# Reshaping a minibinder against a bacterial amidotransferase

A lysine projects from a helix of the target, a bacterial type 1 glutamine amidotransferase, placing a positive charge beside a strip of valines. Our 63-residue minibinder is modelled lying across this site.

Target sequence: MAKTLRGLRVAVLAADGFEQVELTVPLKALRNAGAHVEVVSVHAGSLRGMNGLEPGKEVRVDRRVSAVGVQDYDALFIPGGFVSPDLLRQSDAVRELVRAFDEAGLPIGTLCHGPWVLASAGLTRGRHLTSWPGIRDDLTNAGARWEDLSVVRDGNWVSSRGPQDLTHFVPALLSLYAESEAAARARARVRARWARRAAGLAALGLAGLALRQRRAGALAWG

Starting binder: MRMTAKEMWELFTKVTGIEVDLTVFEIMHEEFDTDEELNDYLKKRYKLSDEDYNKILNEVRAY

Every structure and effect on binding described here is computed, not measured. Each variant mutates one binder residue of the running best, which at first is the starting binder.

## 1. Phe32Ile

The binder's Phe32 sits in a loop and rests against target Val21. The verdict on Phe32Ile is reduced predicted binding, so phenylalanine stays. The variant has no reliable pose to inspect, but a smaller, branched side chain may cover the valine less well than a ring.

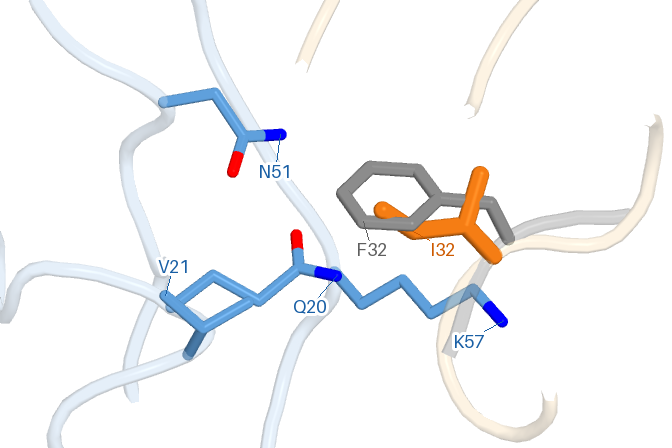
Phe32Ile laid onto the earlier pose, with the old side chain gray, the new one orange, and target Gln20, Val21, Asn51 and Lys57 blue. The close-ups each come from a single predicted structure, whose polar contacts are dashed; only those that persist from model to model count as bonds in the text.

## 2. Asp21Ala

Binder loop residue Asp21 lies against target Thr167 and shares a backbone hydrogen bond with it. Compared with the running best, Asp21Ala is predicted to bind worse and is dropped. Its placement is uncertain; alanine may be too small to support this loop contact.

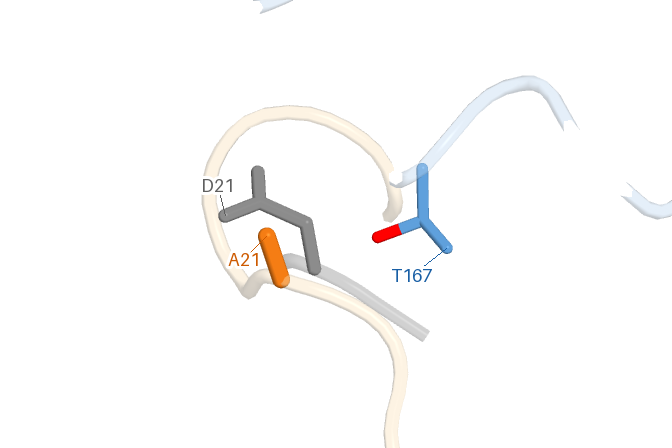
Asp21Ala beside target Thr167.

## 3. Glu31Asp

On binder helix 2, Glu31 hydrogen-bonds to target Gln20 and Thr24, leans on that threonine, and makes a backbone hydrogen bond with target Lys57. When it comes to Glu31Asp, predicted binding gets far better, giving a new running best.

Aspartate keeps those contacts, adds packing and a backbone hydrogen bond with Gln20, and forms a salt bridge with target Lys28. Being one carbon shorter probably lets the acid fit more snugly among these partners.

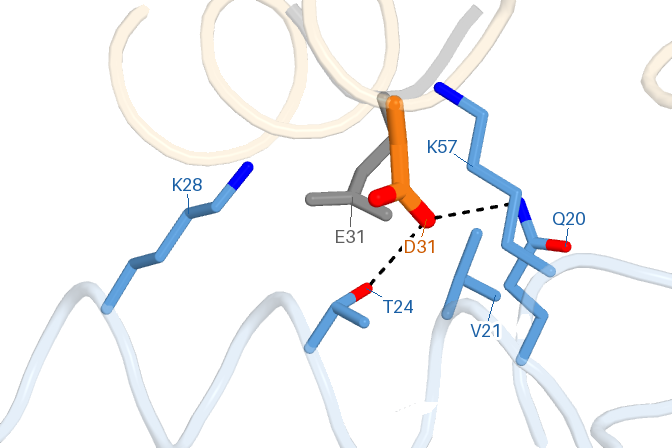
Glu31Asp among target Gln20, Val21, Thr24, Lys28 and Lys57.

## 4. Asp31Tyr

The binder's new Asp31 links target Gln20, Thr24, Lys28 and Lys57. The consequence of Asp31Tyr is greatly weakened predicted binding, so aspartate remains. No dependable pose emerges, and the bulky, neutral ring plausibly crowds a spot suited to a short acid.

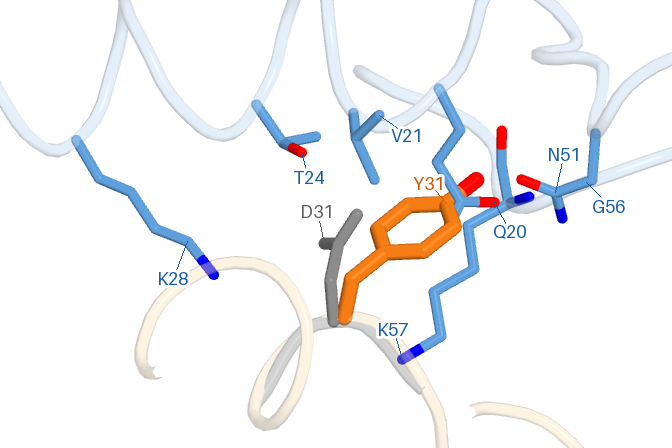
Asp31Tyr laid onto the earlier pose, near target Gln20, Thr24, Lys28 and Lys57.

## 5. Asp21Asn

This mutation removes the charge from binder Asp21, the neighbour of target Thr167, while roughly keeping its shape. The verdict is essentially unchanged predicted binding, and the running best stands. Asparagine retains the packing and the backbone hydrogen bond, suggesting that the charge is dispensable.

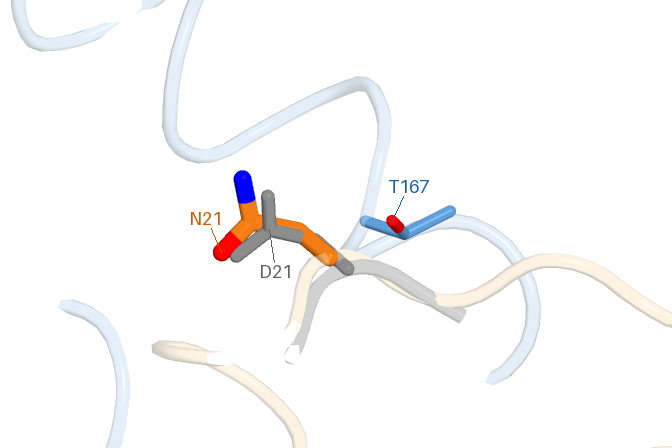
Asp21Asn next to target Thr167.

## 6. Phe32Asn

In the running best, Phe32 touches both Val21 and Asn51 of the target. Against that reference, Phe32Asn is predicted to bind far worse and is discarded. The binder cannot be placed with confidence. A small polar amide is probably a poor substitute for a broad hydrophobic surface.

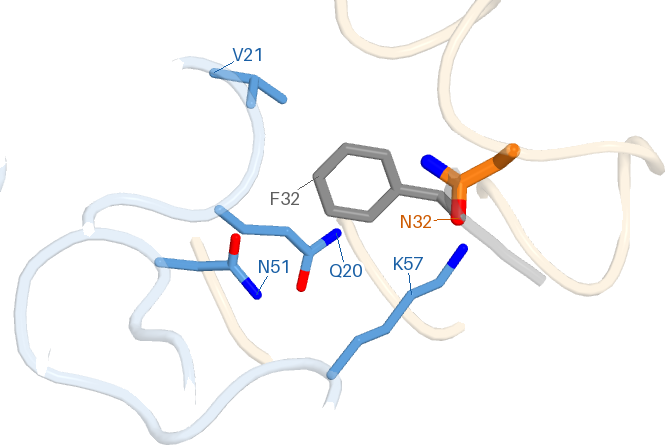
Phe32Asn with target Gln20, Val21, Asn51 and Lys57.

## 7. Met28Trp

Met28, on binder helix 2, only grazes target Val21 and Val25. With Met28Trp, modelled binding gets much worse, so methionine stays. There is no trustworthy pose, but the rigid indole may simply not fit: light contact need not mean spare room.

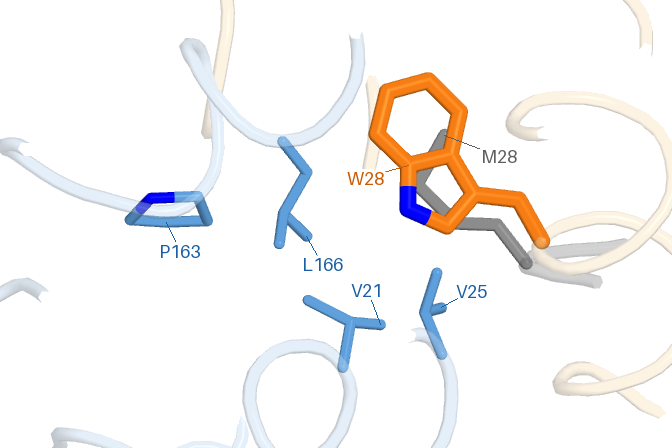
Met28Trp near target Val21, Val25, Pro163 and Leu166.

## 8. Tyr41Thr

From binder helix 3, Tyr41 hydrogen-bonds to target Glu19 and lies against target Val21 and Asn51. The consequence of Tyr41Thr is sharply weakened predicted binding, and tyrosine is retained.

Threonine loses the hydrogen bond and scarcely reaches the other two residues, while binder Asp31 loses its salt bridge to target Lys28. A hydroxyl apparently needs the ring's reach to be useful here.

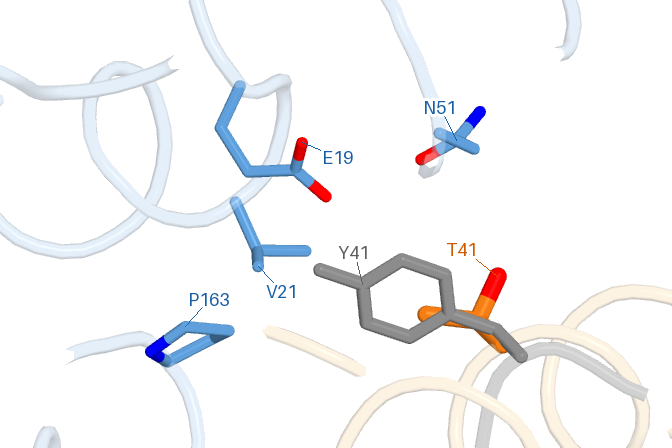
Tyr41Thr with target Glu19, Val21, Asn51 and Pro163.

## 9. Tyr46Gln

Further along binder helix 3, Tyr46 rests on target Gln164. The verdict on Tyr46Gln is about the same predicted binding, so it is not adopted. Glutamine only brushes Gln164, and the bridge from binder Asp31 to target Lys28 disappears again. Neither contact seems decisive alone.

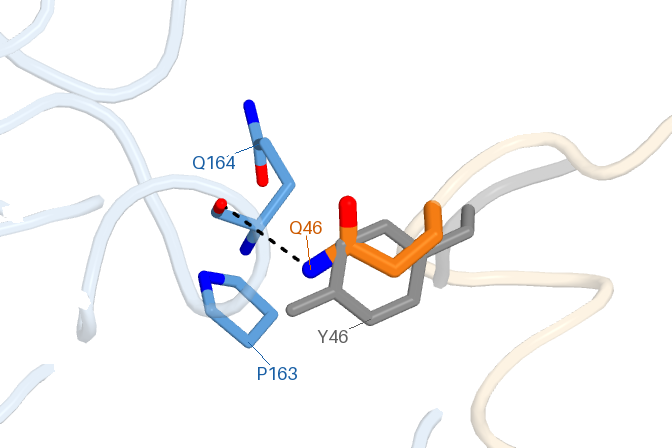
Tyr46Gln beside target Pro163 and Gln164.

## 10. Ile27Tyr

Ile27, on binder helix 2, sits against target Val25 and Lys28. Relative to the running best, Ile27Tyr is predicted to bind far better and takes its place.

Tyrosine keeps both contacts and reaches target Ala29, adding a backbone hydrogen bond with Lys28 and a hydrogen bond to target Asn32. The longer side chain likely covers more of the target helix while offering a polar tip.

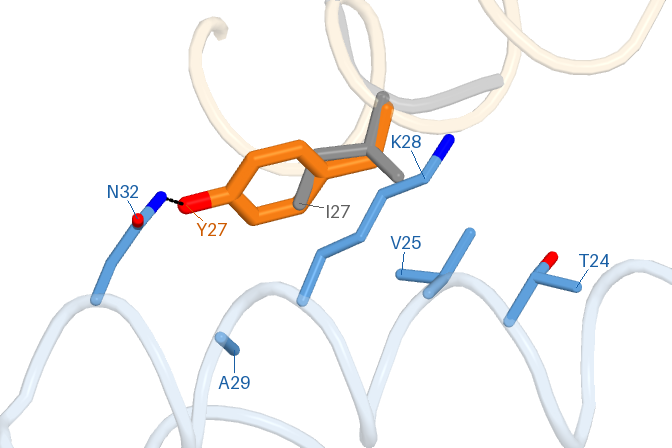
Ile27Tyr along target Thr24, Val25, Lys28, Ala29 and Asn32.

## 11. Asp21Leu

Binder Asp21 now holds target Thr167 through just a backbone hydrogen bond. When it comes to Asp21Leu, predicted binding gets better, and the mutation is carried forward.

Leucine preserves that bond and adds packing against target Pro171. Taken with the alanine and asparagine variants, this suggests that the position benefits from some bulk, preferably nonpolar.

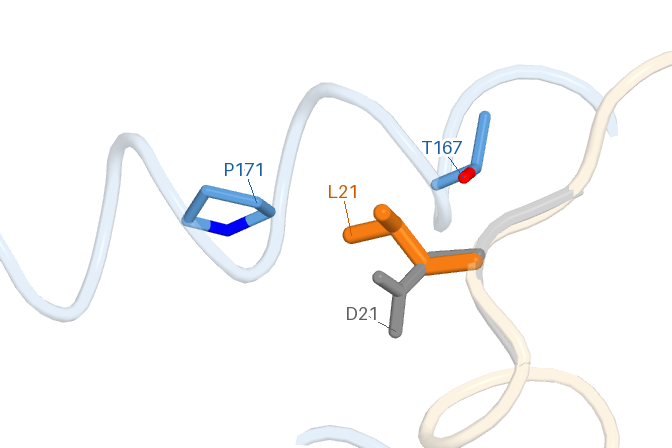
Asp21Leu with target Thr167 and Pro171.

## 12. Glu19Arg

The binder's Glu19, in a loop, makes only glancing contact with target Thr167. The consequence of Glu19Arg is roughly preserved predicted binding, leaving the running best as it is. Arginine is equally peripheral, which probably explains why reversing the charge matters so little.

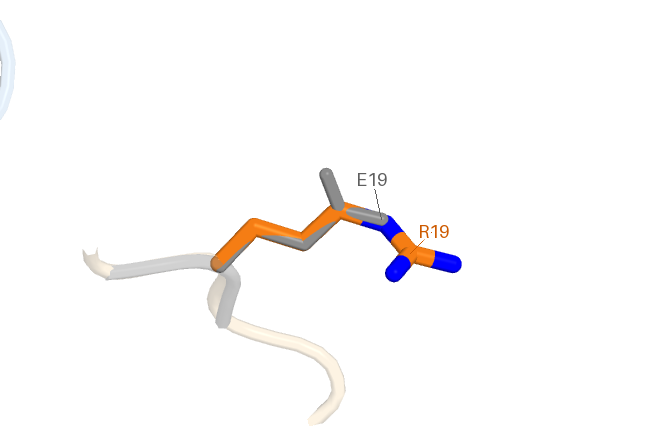
Glu19Arg, with no target residue close enough to be drawn.

## 13. Glu30Lys

Glu30, on binder helix 2, forms a salt bridge with target Lys28. The verdict on Glu30Lys is severely reduced predicted binding, so glutamate stays. Although no pose is convincing, a likely cause is that attraction to the target lysine becomes repulsion.

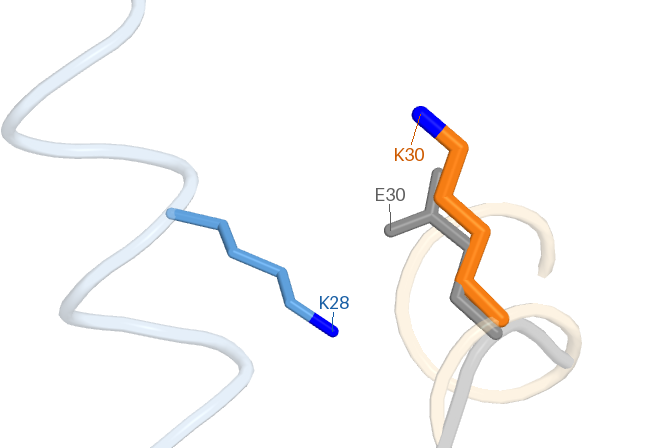
Glu30Lys beside target Lys28.

## 14. Phe32Glu

This mutation puts an acid where binder Phe32 meets target Val21 and Asn51. Set against the running best, the variant is predicted to bind far worse and is rejected. Its pose is unresolved. As with asparagine, hydrophobic cover is presumably lost, and burying a charge could add to the cost.

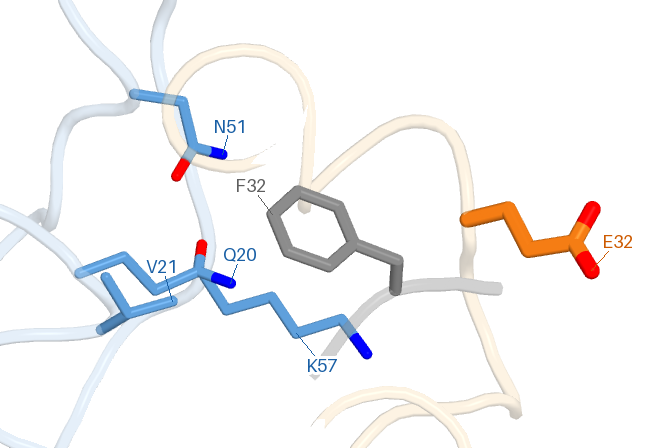
Phe32Glu laid onto the earlier pose, with target Gln20, Val21, Asn51 and Lys57.

## 15. Lys44Met

Lys44, on binder helix 3, skims target Asn51 and Gly52. With Lys44Met, computed binding gets better, and this becomes the running best.

Methionine settles against Gly52, and binder Tyr41 gains packing with target Glu19, although binder Asp31 gives up a hydrogen bond to target Gln20. An uncharged, flexible chain may lie more comfortably on the backbone that glycine leaves exposed.

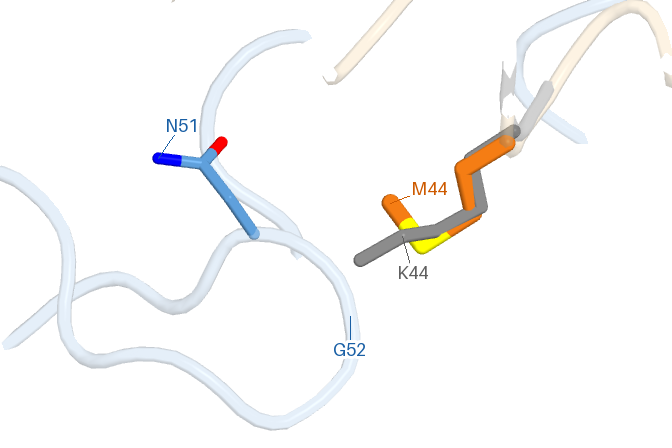
Lys44Met near target Asn51 and Gly52.

## 16. Asp33Leu

Binder loop residue Asp33 makes a salt bridge with target Lys57. The consequence of Asp33Leu is weakened predicted binding, so aspartate is kept.

Leucine finds no stable partner, and binder Asp31 loses its backbone hydrogen bond with Lys57. New packing between binder Leu21 and target Thr167 apparently cannot make up for releasing the lysine.

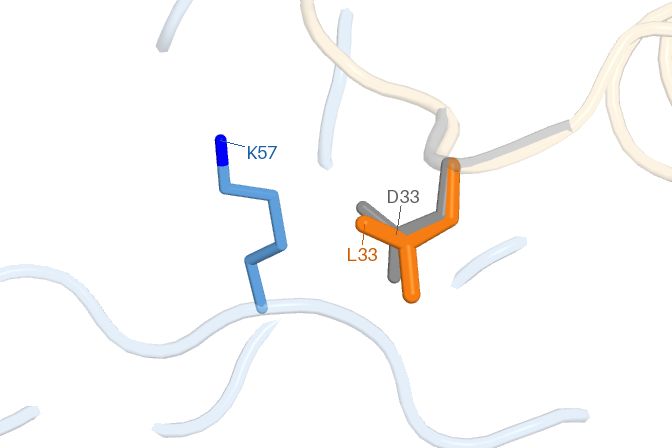
Asp33Leu beside target Lys57.

## 17. Phe32Ile

Phe32Ile returns in the current background, where the binder's ring contacts target Val21 and Asn51. The verdict is again reduced predicted binding, and phenylalanine stays.

Isoleucine touches Val21 but misses Asn51. Elsewhere, binder Asp31 regains its hydrogen bond to target Gln20 but loses packing with Val21, and binder Tyr41 picks up target Pro163. Hydrophobicity alone seems insufficient without the ring's breadth.

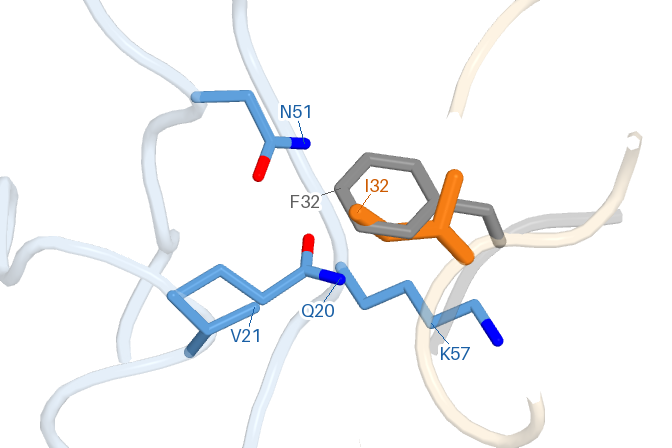
Phe32Ile among target Gln20, Val21, Asn51 and Lys57.

## What this target wants from a binder

The best design overall carries Asp21Leu, Ile27Tyr, Glu31Asp and Lys44Met. It has a confidently modelled interface and is predicted to bind far better than the start.

Final binder: MRMTAKEMWELFTKVTGIEVLLTVFEYMHEDFDTDEELNDYLKMRYKLSDEDYNKILNEVRAY

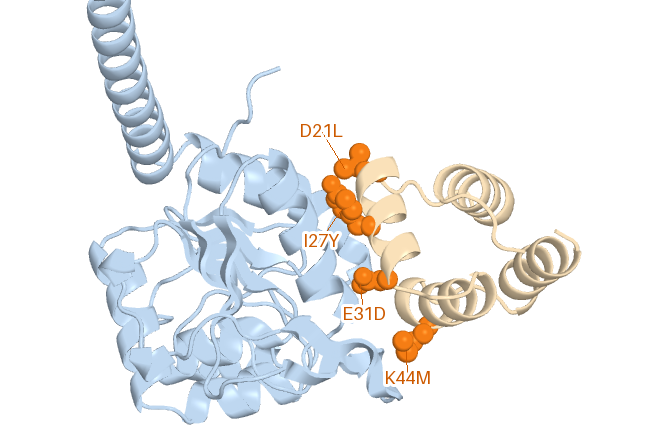
The whole final complex, with the target pale blue, the binder pale orange, and side chains that differ from the start as orange spheres.

The predictions favor acids facing the target's Lys28 and Lys57: the binder's Glu30, Asp33 and a short Asp31, which also engages target Gln20 and Thr24. They favor aromatic rings over target Val21 and Val25, supplied by binder Tyr27, Phe32 and Tyr41, the last also bonding to target Glu19. Nonpolar side chains do best at binder positions 21 and 44, against target Pro171 and Gly52 respectively.

Binder Val24 lies on target Leu166, Thr167 and Val170, and binder Arg45 pairs with target Glu19, but no variant tests either. Binder positions 19 and 46 each tolerate the one substitution tried.

In the binder, the predictions argue against large rings at 28 or 31, a positive charge at 30, removing the acid at 33, cutting back the side chain at 21 or 41, and replacing the ring at 32, above all with a polar group.